Tuning an antibody against ribosomal protein eS21

The target was human eS21, a protein of the small ribosomal subunit: MQNDAGEFVDLYVPRKCSASNRIIGAKDHASIQMNVAEVDKVTGRFNGQFKTYAICGAIRRMGESDDSILRLAKADGIVSKNF

The starting binder was an antibody Fv: VH: QVQLVQSGAEVKKPGASVKVSCKASGYNFTDGSIHWVRQAPGQGLEWMGRISLYFGTKKYAPRLQDRVTMTRDTSTSTVYMELSSLRSEDTAVYYCARDDFINIENNYWGQGTTVTVSS VL: DVVMTQSPLSLPVTLGQPASISCKSSQSFDEDYGPLMVNWFQQRPGQSPRRLIYENSNRSSGVPDRFSGSGSGTDFTLKISRVEAEDVGVYYCMQIYDGRLTFGQGTRLEIK

The two are predicted to dock like this:
Amino acid sequence: MQNDAGEFVDLYVPRKCSASNRIIGAKDHASIQMNVAEVDKVTGRFNGQFKTYAICGAIRRMGESDDSILRLAKADGIVSKNF
Amino acid sequence: QVQLVQSGAEVKKPGASVKVSCKASGYNFTDGSIHWVRQAPGQGLEWMGRISLYFGTKKYAPRLQDRVTMTRDTSTSTVYMELSSLRSEDTAVYYCARDDFINIENNYWGQGTTVTVSS
Amino acid sequence: DVVMTQSPLSLPVTLGQPASISCKSSQSFDEDYGPLMVNWFQQRPGQSPRRLIYENSNRSSGVPDRFSGSGSGTDFTLKISRVEAEDVGVYYCMQIYDGRLTFGQGTRLEIK
Repeated sequence: MQNDAGEFVDLYVPRKCSASNRIIGAKDHASIQMNVAEVDKVTGRFNGQFKTYAICGAIRRMGESDDSILRLAKADGIVSKNF
Repeated sequence: QVQLVQSGAEVKKPGASVKVSCKASGYNFTDGSIHWVRQAPGQGLEWMGRISLYFGTKKYAPRLQDRVTMTRDTSTSTVYMELSSLRSEDTAVYYCARDDFINIENNYWGQGTTVTVSS
Repeated sequence: DVVMTQSPLSLPVTLGQPASISCKSSQSFDEDYGPLMVNWFQQRPGQSPRRLIYENSNRSSGVPDRFSGSGSGTDFTLKISRVEAEDVGVYYCMQIYDGRLTFGQGTRLEIK
């Protein structure tokens, strides 16, 4: 895509780490993205939408990614409150 | 201001257990993990393990995994480290420490708890 | 089983002169796969450790800019550009791998 000055603009929006709020660098190959399927609370069926969590490499190296994703998914109402 | 305040010094006999507490204040207790690190007299730092604060997920140093237990109580913002079957070589200062991975510039350590194991 | 080996173990330094502490890892780290998870700590006499450097080269809050970290692969260095009296203490490198912390054996910095 080009802006009004004819310059090419990158449509890619840098990812933000869901746990640390830091911008995930383009070279952070230890980072991950997880798309968690949302379900209708009454039927339990996939509602066609996903909640996306991005975790930067530093948080993964610290061993905090699994707990961070689960905590955030619980706060977003995607998983059981009893975790 | 963020603080980690540990329980007081302990003197124990070989074969006993010790439970050291680390109370956190001044931040959201449920973010991240608390690490335990000990330092024998005149020696360096030895990592013992960690416990995540939200779910209580644990990872222990292999040398200690049969003797160490870490727990947390979110209602009091406190973590505990219990070391069983104490030996003289467990004499050390025991520290709790936390990384702040939201404000990554910050790192917090407790004041240390001296545990002396002697007959 | 990462081992972090520090040298020297004892470092006498004249006030105002630079100091350099080396830390070698038993495993090579590839900086192309995110931040290098190497930290540096200072422990002044009678005090708890204090982190100076995180992720190889970033200073923690309140750390003077005379402290700097660098390195790649297996070789990491803490430099103090001008040693001051308050810098007396023991310095530790530490590596984070899969949530496990591994400390070097420490370097005692003393003023000659």

The site centred on a mostly helical stretch from A58 to K74, flanked by loop residues A19 to R22, K27 and H29. It offered hydrophobic I59 and M62, acidic E64, D66 and D67, and basic R22, R61 and R71. Target residues carry no prefix here, while H: and L: mark the antibody's heavy and light chains, each numbered sequentially.

All structures and outcomes below were computed predictions, and none was measured in a laboratory. Each trial was compared with the parent, the best design up to that point, and its mutations were carried forward only if it became the new parent.

1. The mutations I to Y at position H:102, I to D at H:104 and D to W at L:98 were disfavored by the calculation. In the parent, H:I104 lay against R22 and L:D98 shared a backbone hydrogen bond with R61. Aspartate might seem a natural partner for R22, but the variant could not be placed reliably, so the cause stayed unclear.

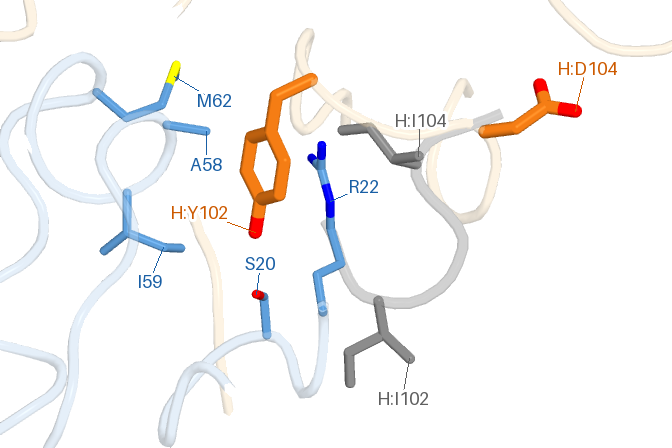
I to Y at H:102 and I to D at H:104 near S20, R22 and M62, with the old binder overlaid on the new pose (old side chains gray, new orange, target blue). Each close-up shows one of several predicted models, with close polar atoms joined by dashes; a bond that most other predictions lack is treated as absent in the text.

2. With S to R at position H:33, R to T at H:50 and Y to E at H:54, the modelled interaction got much weaker. H:S33 had hydrogen-bonded to E64 and H:R50 to the G63 backbone, while H:Y54 had rested on R71 and K74. The new charges looked complementary, yet no dependable pose emerged, perhaps because so many contacts were disturbed together.

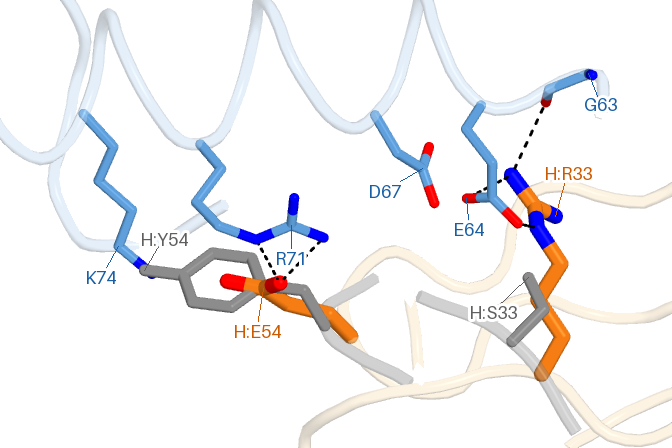
S to R at H:33 and Y to E at H:54, with E64, R71 and K74.

3. Combining S to Y at position H:52, Y to W at L:97 and G to D at L:99 was expected to give a weaker binder. The small H:S52 had hydrogen-bonded to D67, and L:G99 to the R61 backbone. Larger residues may have crowded these spots, though the new pose was too uncertain to tell.

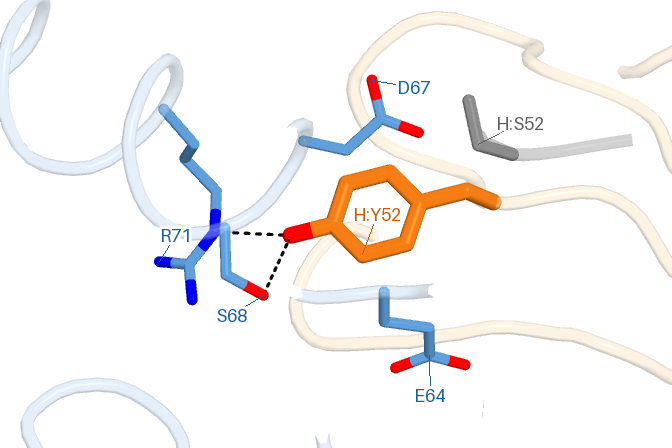
S to Y at H:52 beside E64, D67 and R71.

4. After F to Y at position H:55, I to Y at H:104 and D to S at L:32, the modelled interaction weakened. H:F55 had contacted D67, L70 and R71, and H:I104 had met R22. Tyrosine added a hydroxyl at both sites and bulk at H:104, but without a trustworthy pose no single mutation could be blamed.

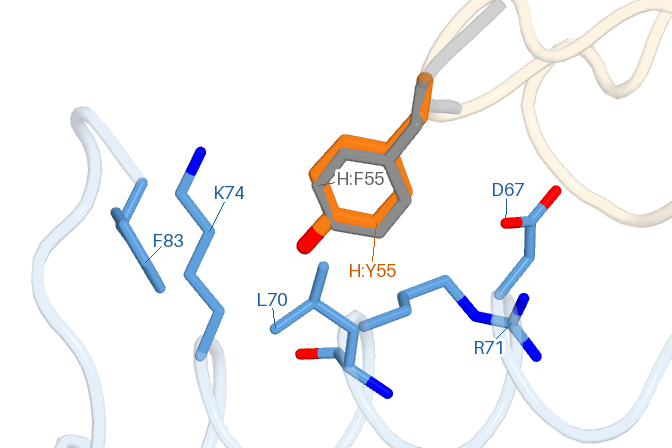
F to Y at H:55 beside D67, L70 and R71.

5. The set D to E at position H:31, F to I at H:101 and Y to D at L:97 was favored by the calculation and became the parent. H:E31 only grazed R71, giving up a salt bridge. H:I101 kept I59 but shed the ring's contacts with A19, S20 and M62, while neighbouring H:I102 settled onto S20. L:D97, like the tyrosine, hardly reached R61. A smaller hydrophobe may have let the heavy-chain loop sit better, but its contribution was not isolated.

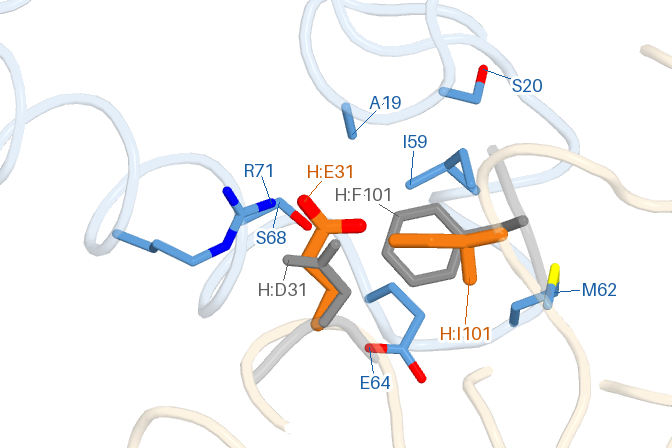
F to I at H:101 and D to E at H:31, with I59, M62 and R71.

6. A single mutation, E to Y at position H:31, left the modelled interaction about the same. The ring leaned on R71, which glutamate had merely brushed, but H:F55 lost R71 and F83. The gain and losses may have cancelled.

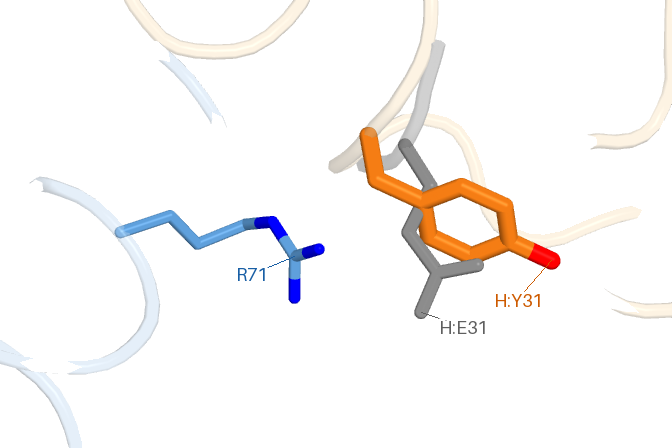
E to Y at H:31 beside R71.

7. Changing R to H at position H:50, I to V at H:101 and D to Y at L:30 weakened the modelled interaction. Histidine lost arginine's hydrogen bond to the G63 backbone, plausibly through shorter reach, and L:Y30 found no lasting contact. H:V101 still met I59 and added E64, but the H:S33 backbone bond to E64 disappeared.

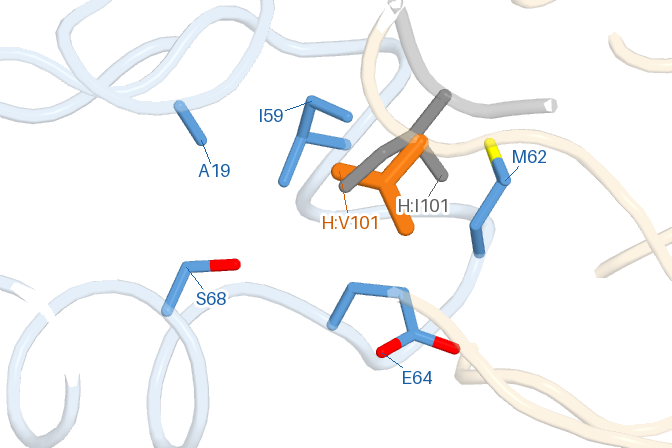
I to V at H:101 among I59, M62 and E64.

8. The reversions E to D at position H:31 and I to F at H:101, plus D to L at H:99, were disfavored by the calculation. H:D31 touched R71, H:L99 retained M62, and H:F101 spread across I59, M62 and E64. However, H:S33 lost its backbone bond to E64 and H:I102 left S20, suggesting that the extra packing came at its neighbours' expense.

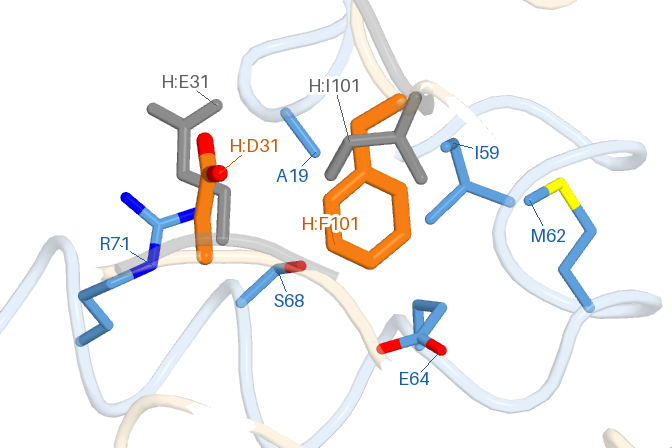
I to F at H:101 and E to D at H:31, with I59, M62, E64 and R71.

9. With S to K at position H:52, M to A at L:37 and L to W at L:101, the modelled interaction got stronger, and this design became the parent. Where serine had only hydrogen-bonded to D67, lysine formed a salt bridge with it and reached the G63 backbone, replacing H:R50 there. A long, positive side chain plausibly suited this acidic patch. L:A37 gave up methionine's packing against A58, R61 and M62, and L:W101 made no stable contact, while H:I102 and H:N103 gained hydrogen bonds to N21. The credit belonged to the set as a whole.

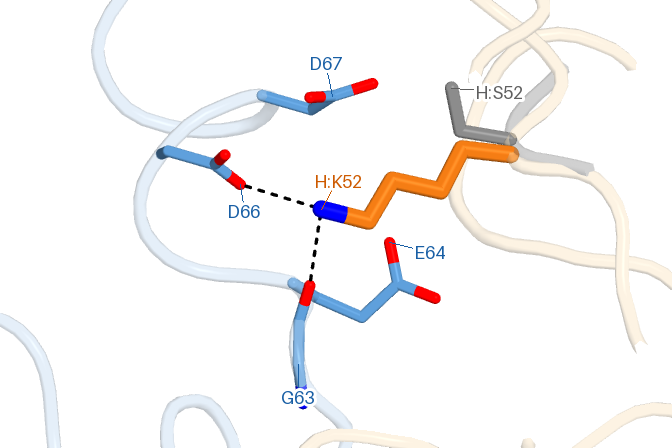
S to K at H:52 among G63, E64, D66 and D67.

10. Together, L to I at position H:53, D to F at H:99 and I to L at L:96 made little difference to the calculation. H:53 stayed off the target, H:99 still met M62, and L:96 still met R61 and M62. Even swapping a charge for an aromatic ring beside methionine brought no evident benefit in this combination.

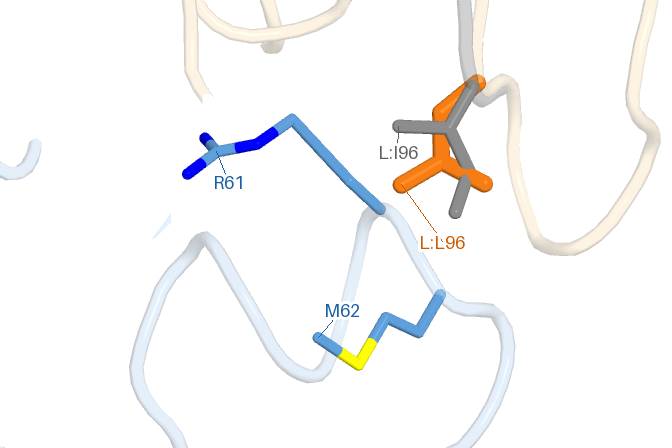
I to L at L:96 beside R61 and M62.

11. The lone mutation F to L at position H:55 was expected to make a slightly stronger binder and was carried into the parent. Leucine kept the contacts with D67 and L70, and the backbones of H:L55 and H:Y54 both gained hydrogen bonds to D67, although H:K52 lost its salt bridge there. The smaller side chain may have let the loop's backbone approach more closely.

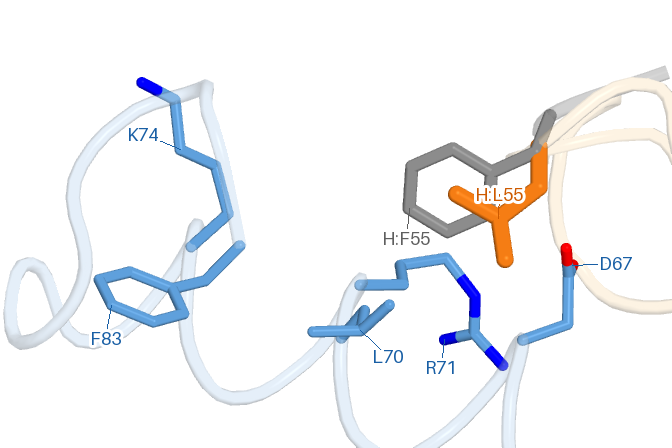
F to L at H:55 beside D67, L70 and R71.

12. Mutating L to P at position L:36 weakened the modelled interaction. Leucine had lain against R61, whereas proline made no lasting contact, and the L:E55 salt bridge to R61 vanished too. Proline is shorter and restricts the backbone, so either lost packing or an altered loop could have been responsible.

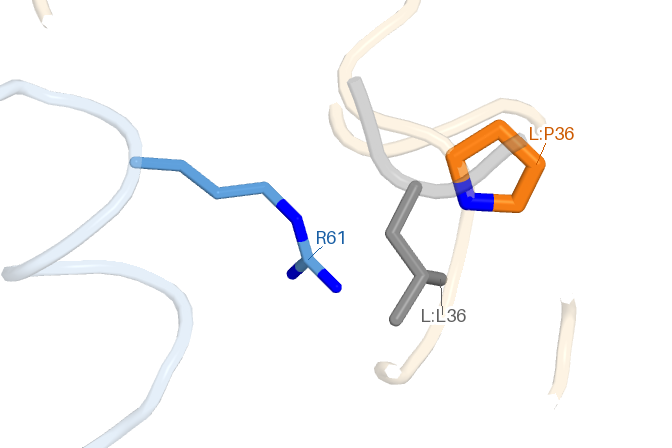
L to P at L:36 beside R61.

13. The mutation I to K at position H:102 was neither favored nor disfavored by the calculation. Both residues made the same backbone-to-backbone hydrogen bond with N21, which probably explained why so different a side chain was tolerated.

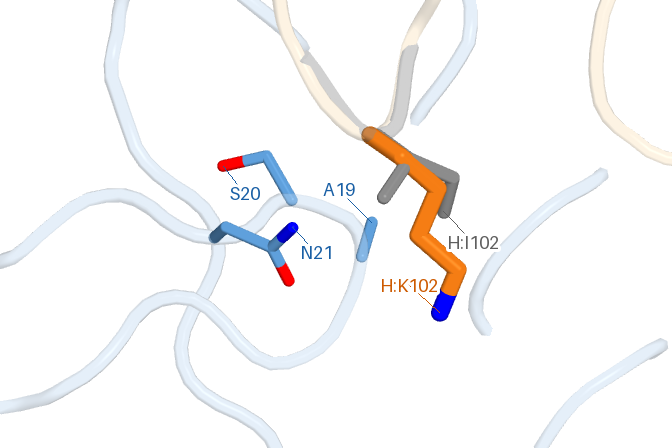
I to K at H:102 beside A19, S20 and N21.

14. A design with G to Y at position H:32, I to M at H:101 and D to Q at L:98 was expected to be a weaker binder. Locally, little changed: H:Y32 skimmed E64, H:M101 kept I59 and E64, and L:Q98 kept the backbone bond to R61. The cost may have lain elsewhere, since H:Y54 and H:L55 lost their backbone bonds to D67, and H:I102 its bond to N21.

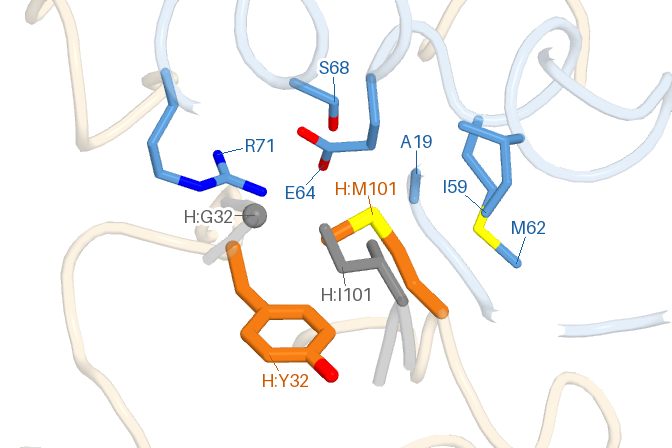
I to M at H:101 and G to Y at H:32, with I59, M62 and E64.

15. On its own, Y to Q at position L:33 was disfavored by the calculation. Tyrosine had hydrogen-bonded to the K27 backbone and rested on H29. Glutamine bonded to R61 instead, while L:L36 and L:I96 lost their hold on R61 and L:E55 its salt bridge to R22. The new hydrogen bonds apparently did not repay those losses.

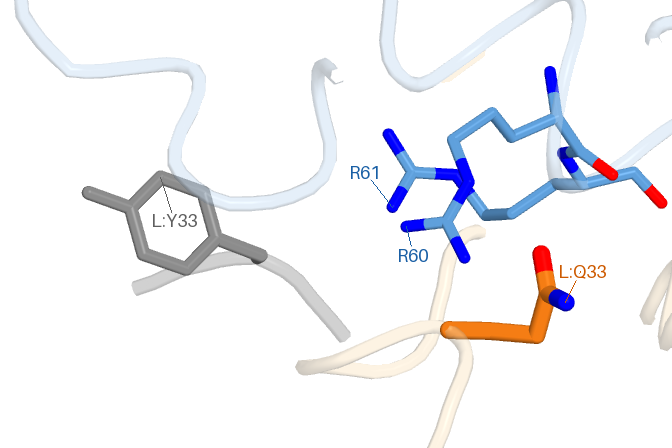
Y to Q at L:33 near R60 and R61, with the old binder overlaid on the new pose.

16. When D to F at position H:99, I to K at H:102 and L to P at L:36 were combined, the modelled interaction got weaker. H:F99 scarcely reached M62, H:K102 and H:N103 lost the bonds to N21, and L:P36 again left R61. Proline had been unfavorable alone, making it a likely contributor.

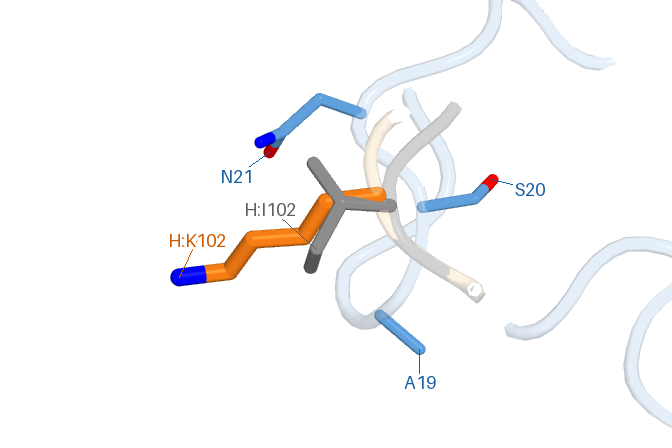
I to K at H:102, shown with A19, S20 and N21.

17. Changing L to R at position H:53 was expected to yield a weaker binder. Leucine had only brushed D67 and arginine made no steady contact, so direct contacts explained little. The effect may have been indirect, as H:Y54 lost its backbone bond to D67 and L:Y33 left K27 and H29.

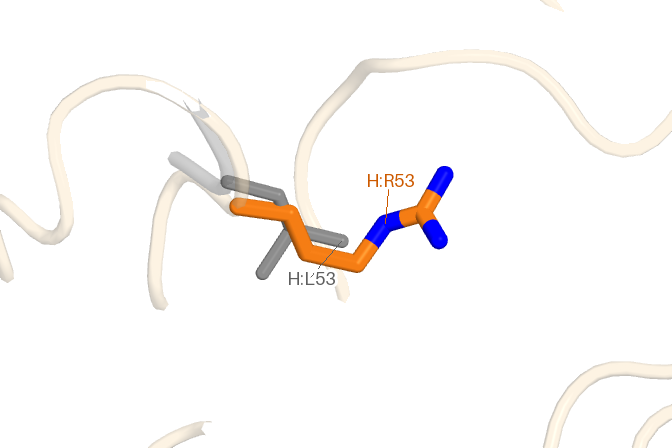
L to R at H:53, with no target residue near enough to draw.

18. The mutations Y to L at position H:54, I to K at H:102 and I to L at L:96 were disfavored by the calculation. Both leucines preserved their predecessors' contacts, but H:K102 and H:N103 lost the bonds to N21, and L:G99 its backbone bond to M62. The latter two mutations had appeared in neutral trials, hinting at the missing tyrosine or at an effect of the combination.

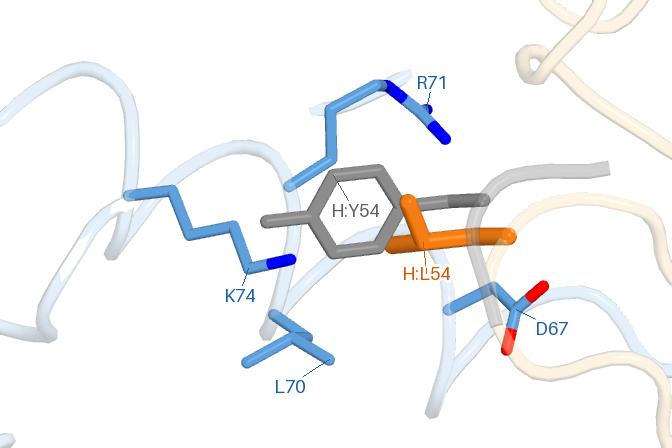
Y to L at H:54 beside D67, L70 and R71.

The best design overall was the one from trial 11: VH: QVQLVQSGAEVKKPGASVKVSCKASGYNFTEGSIHWVRQAPGQGLEWMGRIKLYLGTKKYAPRLQDRVTMTRDTSTSTVYMELSSLRSEDTAVYYCARDDIINIENNYWGQGTTVTVSS VL: DVVMTQSPLSLPVTLGQPASISCKSSQSFDEDYGPLAVNWFQQRPGQSPRRLIYENSNRSSGVPDRFSGSGSGTDFTLKISRVEAEDVGVYYCMQIDDGRWTFGQGTRLEIK

It carried H:E31, H:K52, H:L55, H:I101, L:A37, L:D97 and L:W101. It was expected to be a far stronger binder than the starting antibody, although its interface was predicted with only moderate confidence.

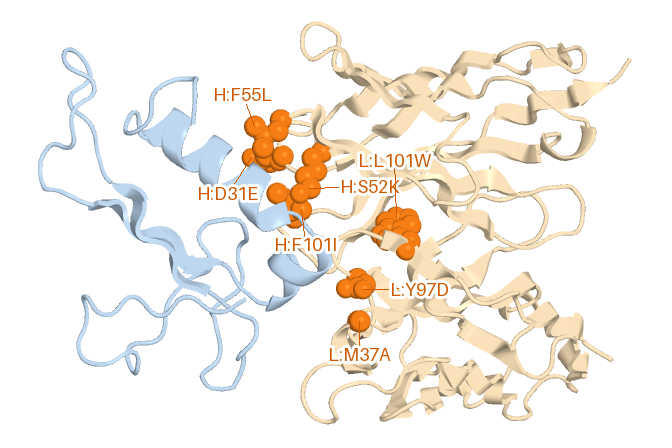
The final complex, with the target pale blue, the binder pale orange and the mutated side chains as orange spheres.

At the target's acidic patch, the predictions favored a long, positive side chain supported by backbone hydrogen bonds. In the final model, H:K52 bonded to G63 and formed a salt bridge with D66, small, polar H:S33 held E64, and the backbones of H:Y54 and H:L55 met D67. Leucine was slightly preferred to phenylalanine at H:55, against L70. Over I59, the favored designs had a medium, branched hydrophobe, H:I101, though neither it nor H:K52 was tested alone.

Around R61 and M62, the predictions favored aliphatic packing from L:L36, L:I96 and H:I104, with acidic L:E55 pairing with R22 and R61, and backbone bonds from L:D98 and L:G99. The flanking loops were held by a tyrosine at L:33, reaching K27 and H29, and by hydrogen bonds from H:102 and H:103 to N21. Positions H:31 and H:102 each tolerated a very different side chain.

The calculations argued against proline at L:36, glutamine at L:33, arginine at H:53, and replacing H:S33, H:R50 and H:Y54 together. More broadly, they tended to favor preserving the hydrogen bonds to E64, D67 and N21 over adding new side-chain contacts.